Engineer: The starting design is a 65-residue minibinder against a DNA alkylation repair enzyme. How does it sit?

Target: MEAPEILAALRTQANPVDVAGMARYGISTNGTLGVPVKALRELAKSIGRDHRLALDLWDSGIHEARILATIIDDPALVTKRQMDRWARDFDSWDVCDQACQNLFRYTPHAWEMAAKWSAARPEFVRRTGFALMAGLAVKSKSAPREYFESFLPLIAAASTDPRNMVKKSVAWARRTVTHRLAMSNS

Starting design: MTEKERKLLEIKEELAKEVDEEGLFGQAFQKSAERKIRRIFGYTEEEAMDFYDEHAEEFFDVLFR

Predicted structure:
Amino acid sequence: MEAPEILAALRTQANPVDVAGMARYGISTNGTLGVPVKALRELAKSIGRDHRLALDLWDSGIHEARILATIIDDPALVTKRQMDRWARDFDSWDVCDQACQNLFRYTPHAWEMAAKWSAARPEFVRRTGFALMAGLAVKSKSAPREYFESFLPLIAAASTDPRNMVKKSVAWARRTVTHRLAMSNS
Amino acid sequence: MTEKERKLLEIKEELAKEVDEEGLFGQAFQKSAERKIRRIFGYTEEEAMDFYDEHAEEFFDVLFR
């Protein structure tokens, strides 16, 4: 399928009631259709992996198309430049977290970009650094302990950031990274 | 099994299904857990947030499985 066909399909599933509910949870309504994530995952099964289509869907600026892009992209083809560009585009916590969950943590760049983004100034970029640390903690069962230990000073350095999106991701990273390290000691 | 333990198990089973079906992660995972705590324990929003914070490691078992 091509991007215009997929975007048309998403628009047929648009739900203004669901958009209002998303706004209540602090999800951006700019470019938002109200399509539930479960429906996006079902659609992704029929698409499979398609890096070019993921880029085209992201460029639409549509909220649900961007979530779908993170599901169907190929982690092996994702570049650091693409990761930086997508992170700078985030205007909503749910797209940020979905990108880390579905895509970024599976890329060969995940560890480097988590550390880099943890020091970034833009609120959502910095959030993404810590959300990615959390994603790595959950996923990387065999990664060396010292990789997670290296995250602890980065988490501590951001503990004073007053911005809500960063505070929540820092807390998330602290809890998941320390949980992962505690599992290693038992 | 205590009533608290039964309710916790019910919440964890519902969360596990959502993780598998919707890819719950990060803030969405916590918000979903808090909604279930409110419904199943009959807690206020603030009580559910406190309960989640107190039992976070048990909820993380769902993610780390």

Analyst: Its three helices meet a mostly helical site. The first ends near the target's Lys38 and Arg41, the following loop and second helix reach Asp97, Trp93 and Trp172, and the third lies along Trp172 to Met183. All structures and outcomes here come from computation, not laboratory measurement.

Engineer: With that as the reference, take p.Gln27Arg in helix 2. Gln27 touches the target's Trp93 and hydrogen-bonds to Arg127 and, through its backbone, Asp97. Is predicted affinity intact?

Analyst: No, predicted affinity drops sharply, and no reliable pose emerges. A longer, positive side chain probably fits poorly beside the target's Arg127.

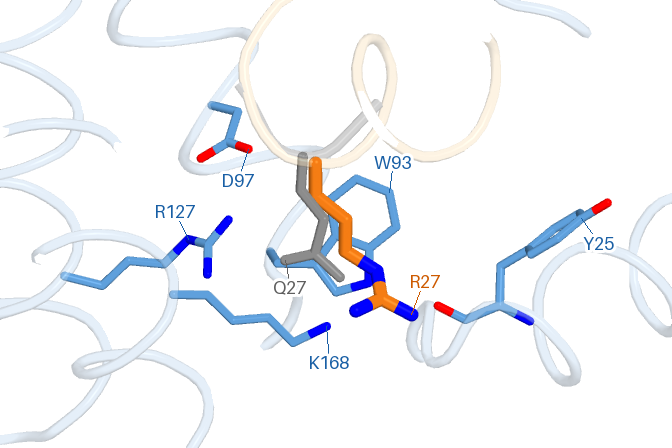
p.Gln27Arg laid onto the earlier pose by target Trp93, Asp97 and Arg127, with the old side chain gray, the new orange and target residues blue. The close-ups each come from a single predicted structure, whose polar contacts are dashed; a bond that most other predictions lack is treated as absent in the text.

Engineer: Glu57 in helix 3 rests against the target's His179. Your verdict on p.Glu57Asp: tighter, looser or the same predicted binding?

Analyst: About the same. Asp57 keeps that contact and adds a hydrogen bond to His179, apparently worth little. The reference stays.

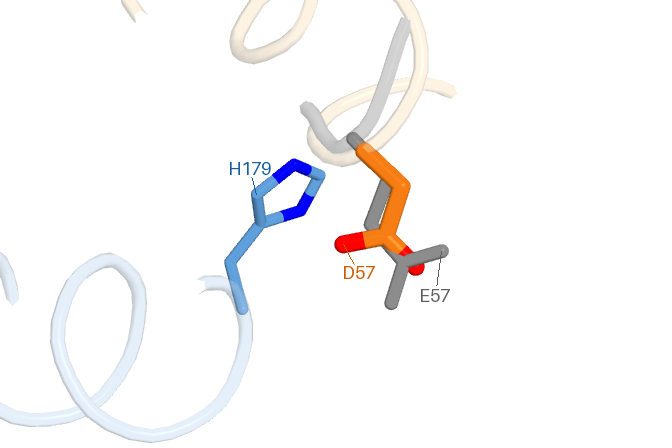
p.Glu57Asp beside target His179.

Engineer: Lys31 in helix 2 lies against the target's Tyr25 and Trp93, near its Lys168. Does p.Lys31Ile outperform the reference in predicted binding?

Analyst: Yes, it does, and becomes the reference. Ile31 keeps both aromatic contacts, probably offering the rings a better hydrophobic partner while removing repulsion from Lys168.

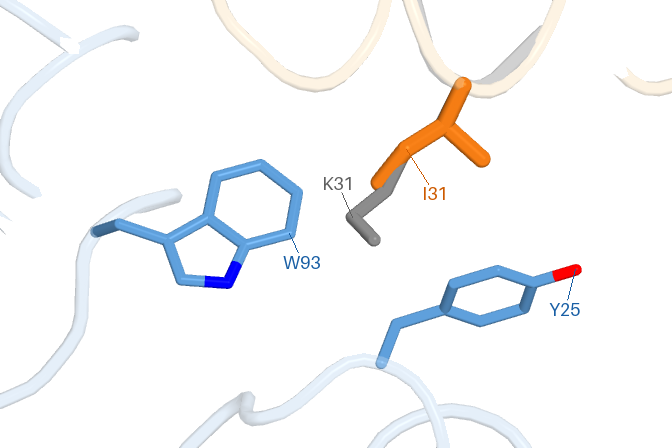
p.Lys31Ile with target Tyr25 and Trp93.

Engineer: Might p.Leu8Ile/p.Gly26Pro/p.Ile31Lys/p.Ile40Val make a weaker predicted binder? Leu8 and Ile40 lack steady target contacts, loop residue Gly26 grazes the target's Asp97 and Trp172, and Ile31 meets its two rings.

Analyst: Yes, far weaker in the prediction, with no dependable pose. Proline may distort the loop, and lysine undoes the earlier gain, but the four effects cannot be separated.

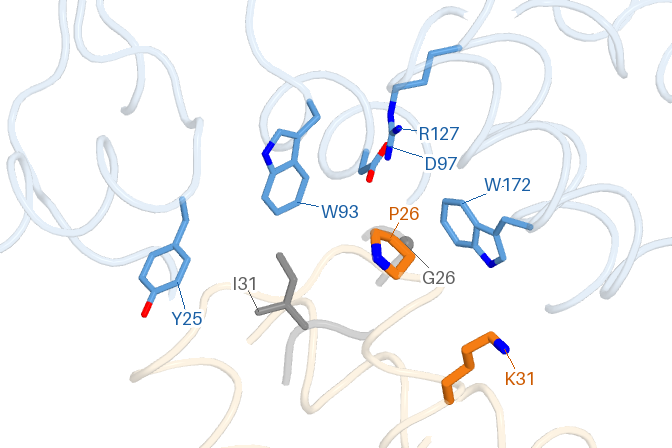
p.Gly26Pro and p.Ile31Lys among target Tyr25, Trp93, Asp97 and Trp172.

Engineer: Phe64, ending helix 3, covers the target's Ala137, Val138, Thr176, His179, Arg180 and Met183, with a backbone hydrogen bond to Lys141. Does p.Phe64Ala preserve predicted affinity?

Analyst: Yes, it is essentially intact, and the reference stays. Ala64 retains only Val138 and the backbone bond, while small contacts appear elsewhere with the target's Trp172 and Arg175. The ring seems dispensable despite its reach.

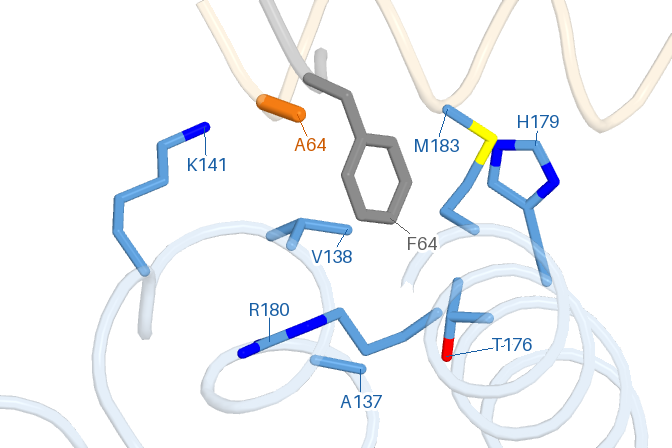
p.Phe64Ala with target Val138, Lys141, His179 and Met183.

Engineer: Phe25 in the loop nestles against the target's Asp97, Gln101, Ala134 and Gly135. What is the predicted verdict on p.Phe25Lys?

Analyst: Much looser, with no trustworthy pose. The ring probably anchors the loop against the small Ala134 and Gly135, which a flexible, charged chain does poorly, even with Asp97 nearby.

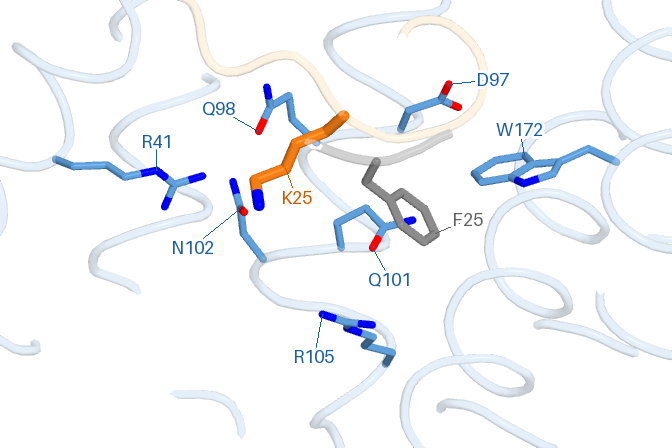
p.Phe25Lys near target Asp97, Gln98 and Gln101.

Engineer: Phe60 in helix 3 contacts the target's Trp172, Arg175, Thr176 and His179. Is p.Phe60Ile predicted to beat the reference?

Analyst: Yes, and it is carried forward. Ile60 keeps the first three contacts, while the binder's Asp61 now touches and hydrogen-bonds to His179. A more compact hydrophobic group may let the helix settle better.

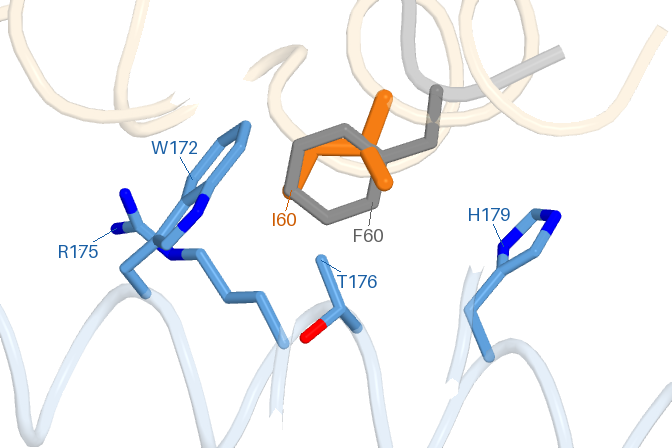
p.Phe60Ile with target Trp172, Arg175, Thr176 and His179.

Engineer: Would p.Gln27Tyr/p.Ala28Asp/p.Ile31Lys/p.Ile60Met weaken predicted binding? Gln27 has its original partners plus the target's Lys168, Ala28 touches its Trp93, and Ile31 and Ile60 sit as described.

Analyst: Yes, the prediction is far weaker, and the pose changes. Tyr27 lies around the target's Met22, Tyr25 and Trp93, Asp28 reaches Pro36 and Val37, Lys31 pairs with Asp18, and Met60 keeps only Trp172. Losing Gln27's hydrogen bonds may contribute, but no mutation is isolated.

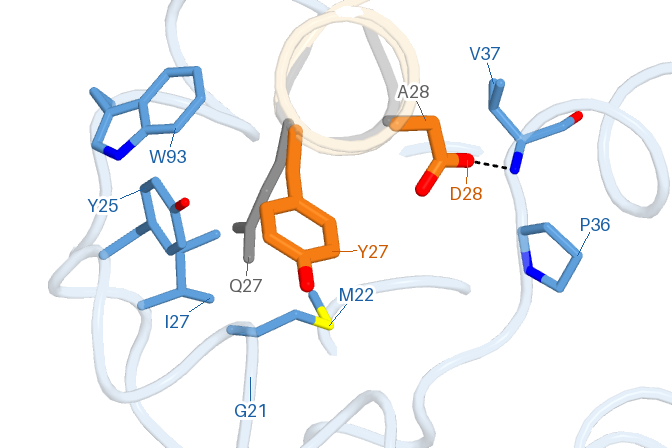
p.Gln27Tyr and p.Ala28Asp near target Tyr25, Val37 and Trp93, with the old binder laid onto the new pose.

Engineer: Asp20 in helix 1 has no steady target partner. Does predicted affinity hold with p.Asp20Glu?

Analyst: Yes, it holds, leaving the reference unchanged. Glu20 keeps the charge and likewise finds no lasting partner.

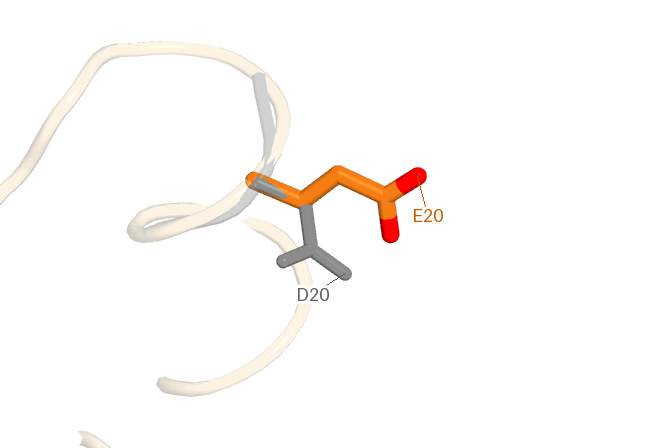
p.Asp20Glu, with no target residue close enough to draw.

Engineer: Now p.Gln30Asp/p.Asp50Ala/p.Glu57Gly/p.Asp61Glu. Gln30 in helix 2 brushes the target's Arg175. In helix 3, Asp50 has no steady contact, Glu57 now only grazes the target's His179, and Asp61 hydrogen-bonds to it. Tighter, looser or the same in the prediction?

Analyst: Tighter, and all four enter the reference. Asp30 forms a salt bridge with Arg175 and touches and hydrogen-bonds to the target's Trp172, while the binder's Asp53 loses its bridge to Arg175. Ala50 and Gly57 make no steady contact, and Glu61 scarcely reaches His179. Asp30 is a plausible contributor, but the gain belongs to the set.

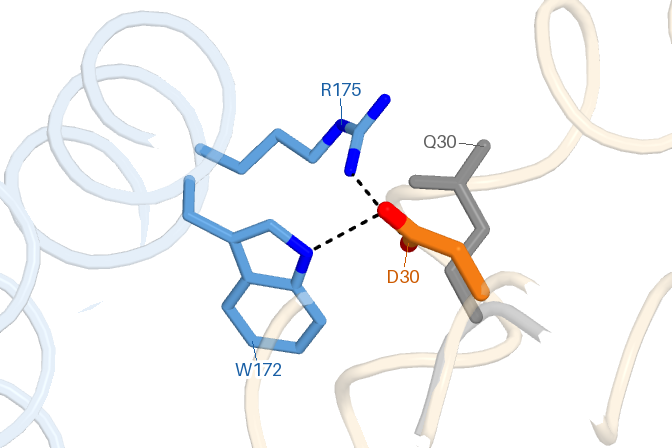
p.Gln30Asp with target Trp172 and Arg175.

Engineer: Phe64 still spans the target's patch from Ala137 to Met183. Does p.Phe64Tyr outperform the reference in the prediction?

Analyst: No, they perform alike, so Phe64 stays. Tyr64 keeps much of the patch and hydrogen-bonds to the backbone of the target's Thr176, while the binder's Gly23 loses its bond to Gln101. Again, this side chain seems to matter little.

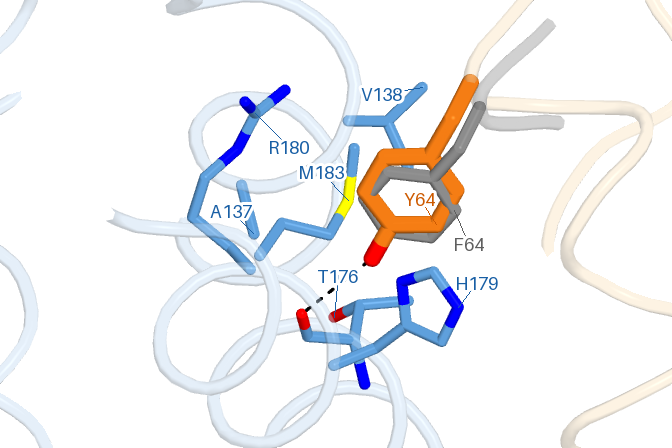
p.Phe64Tyr with target Val138, Thr176, His179 and Met183.

Engineer: Glu22 in helix 1 leans on the target's Lys38, and its backbone hydrogen-bonds to Arg41. I wonder whether p.Glu22Tyr weakens predicted binding.

Analyst: It is predicted to be equivalent and is not adopted. Tyr22 keeps both interactions, suggesting neither needs the negative charge.

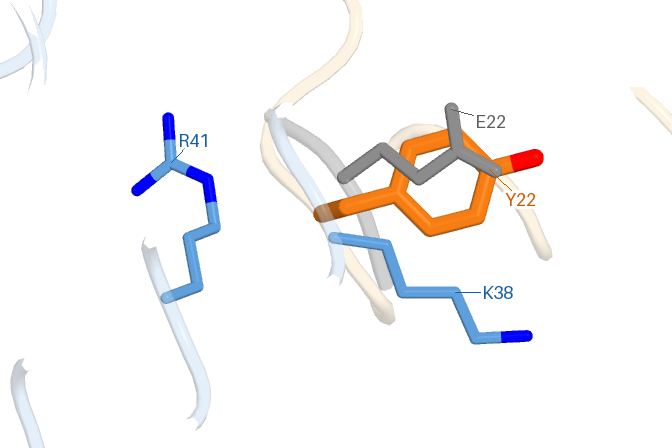
p.Glu22Tyr with target Lys38 and Arg41.

Engineer: Does p.Phe64Ser, replacing that broadly contacting ring with a small polar group, leave predicted affinity intact?

Analyst: Yes, and the reference stands. Ser64 hydrogen-bonds to the backbone of the target's Val138 and, through its own backbone, to Lys141. Contacts shuffle around the loop and Trp172. As with alanine, the ring appears optional.

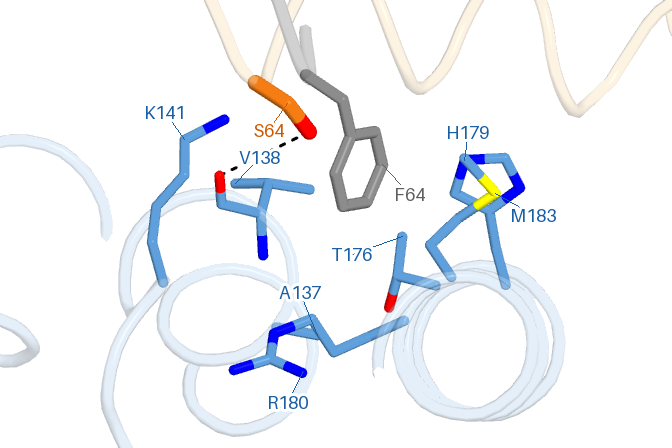
p.Phe64Ser with target Val138, Lys141 and Met183.

Engineer: Leu24 in the loop just skims the target's Gln101. Your predicted verdict on p.Leu24Thr?

Analyst: The same, so Leu24 stays. Thr24 has no steady contact, and the binder's Gly23 gains a backbone bond to the target's Gln98. There was probably little to lose here.

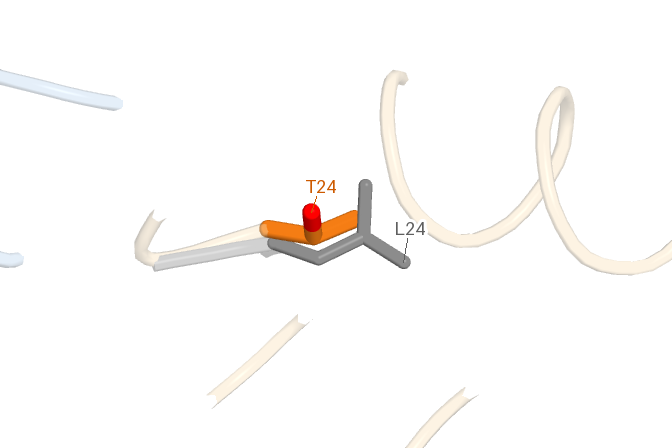
p.Leu24Thr, with no target residue within drawing range.

Engineer: Arg35 in helix 2 hydrogen-bonds to the target's Tyr25. Is p.Arg35Asn expected to bind better than the reference?

Analyst: No, they are predicted to bind alike, and Arg35 remains. Asn35 also bonds to Tyr25, so a neutral polar group seems sufficient.

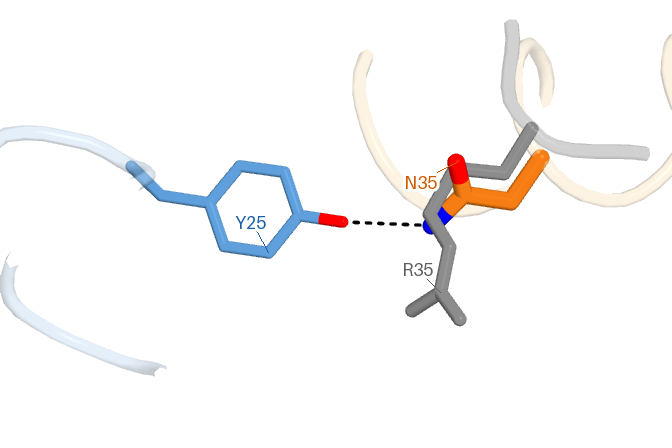
p.Arg35Asn beside target Tyr25.

Engineer: Might p.Gly23Leu/p.Gln27Met/p.Ala28Thr/p.Phe64Arg make a weaker predicted binder? Gly23's backbone bonds to the target's Gln101, Gln27 to its Asp97 and Arg127, Ala28 touches Trp93, and Phe64 covers its usual patch.

Analyst: Yes, weaker in the prediction. Leu23 reaches the target's Val37, Arg41 and Ile71, and its backbone bond shifts to Gln98. Thr28 keeps Trp93, and Met27 keeps Trp93 and Lys168 but loses both hydrogen bonds. Arg64 bonds to the target's backbone yet sits near the positive Lys141 and Arg180. Lost bonds and repulsion are both plausible causes, neither isolated.

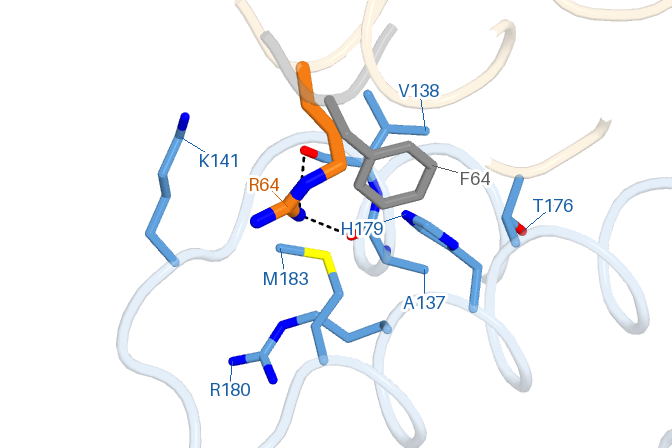
p.Phe64Arg with target Ala137, Val138, Lys141 and Arg180.

Engineer: Which design is best overall?

Analyst: The reference carrying p.Gln30Asp/p.Lys31Ile/p.Asp50Ala/p.Glu57Gly/p.Phe60Ile/p.Asp61Glu, predicted to bind far better than the start, with a confidently modelled interface.

Final design: MTEKERKLLEIKEELAKEVDEEGLFGQAFDISAERKIRRIFGYTEEEAMAFYDEHAGEFIEVLFR

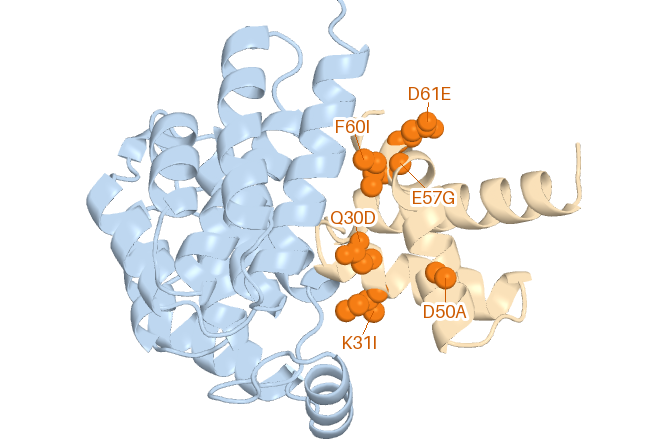
The final complex, target pale blue and binder pale orange, with side chains that differ from the start as orange spheres.

Engineer: What does this target want from a binder?

Analyst: The predictions favor phenylalanine at binder position 25, against the target's Ala134 and Gly135, and glutamine at 27, bonding to Asp97 and Arg127. They favor compact hydrophobic isoleucines at 31, against Tyr25 and Trp93, and at 60, against Trp172 and Thr176. Aspartate at 30 suits the target's Trp172 and Arg175, though its evidence comes from a combined change. Binder positions 20, 22, 24, 35, 57 and 64 tolerate the single substitutions tried, so extensive contact alone does not make a residue essential. The predictions argue against lysine at 25 or 31 and arginine at 27 and, less certainly, against replacing the loop glycines or crowding Ala28.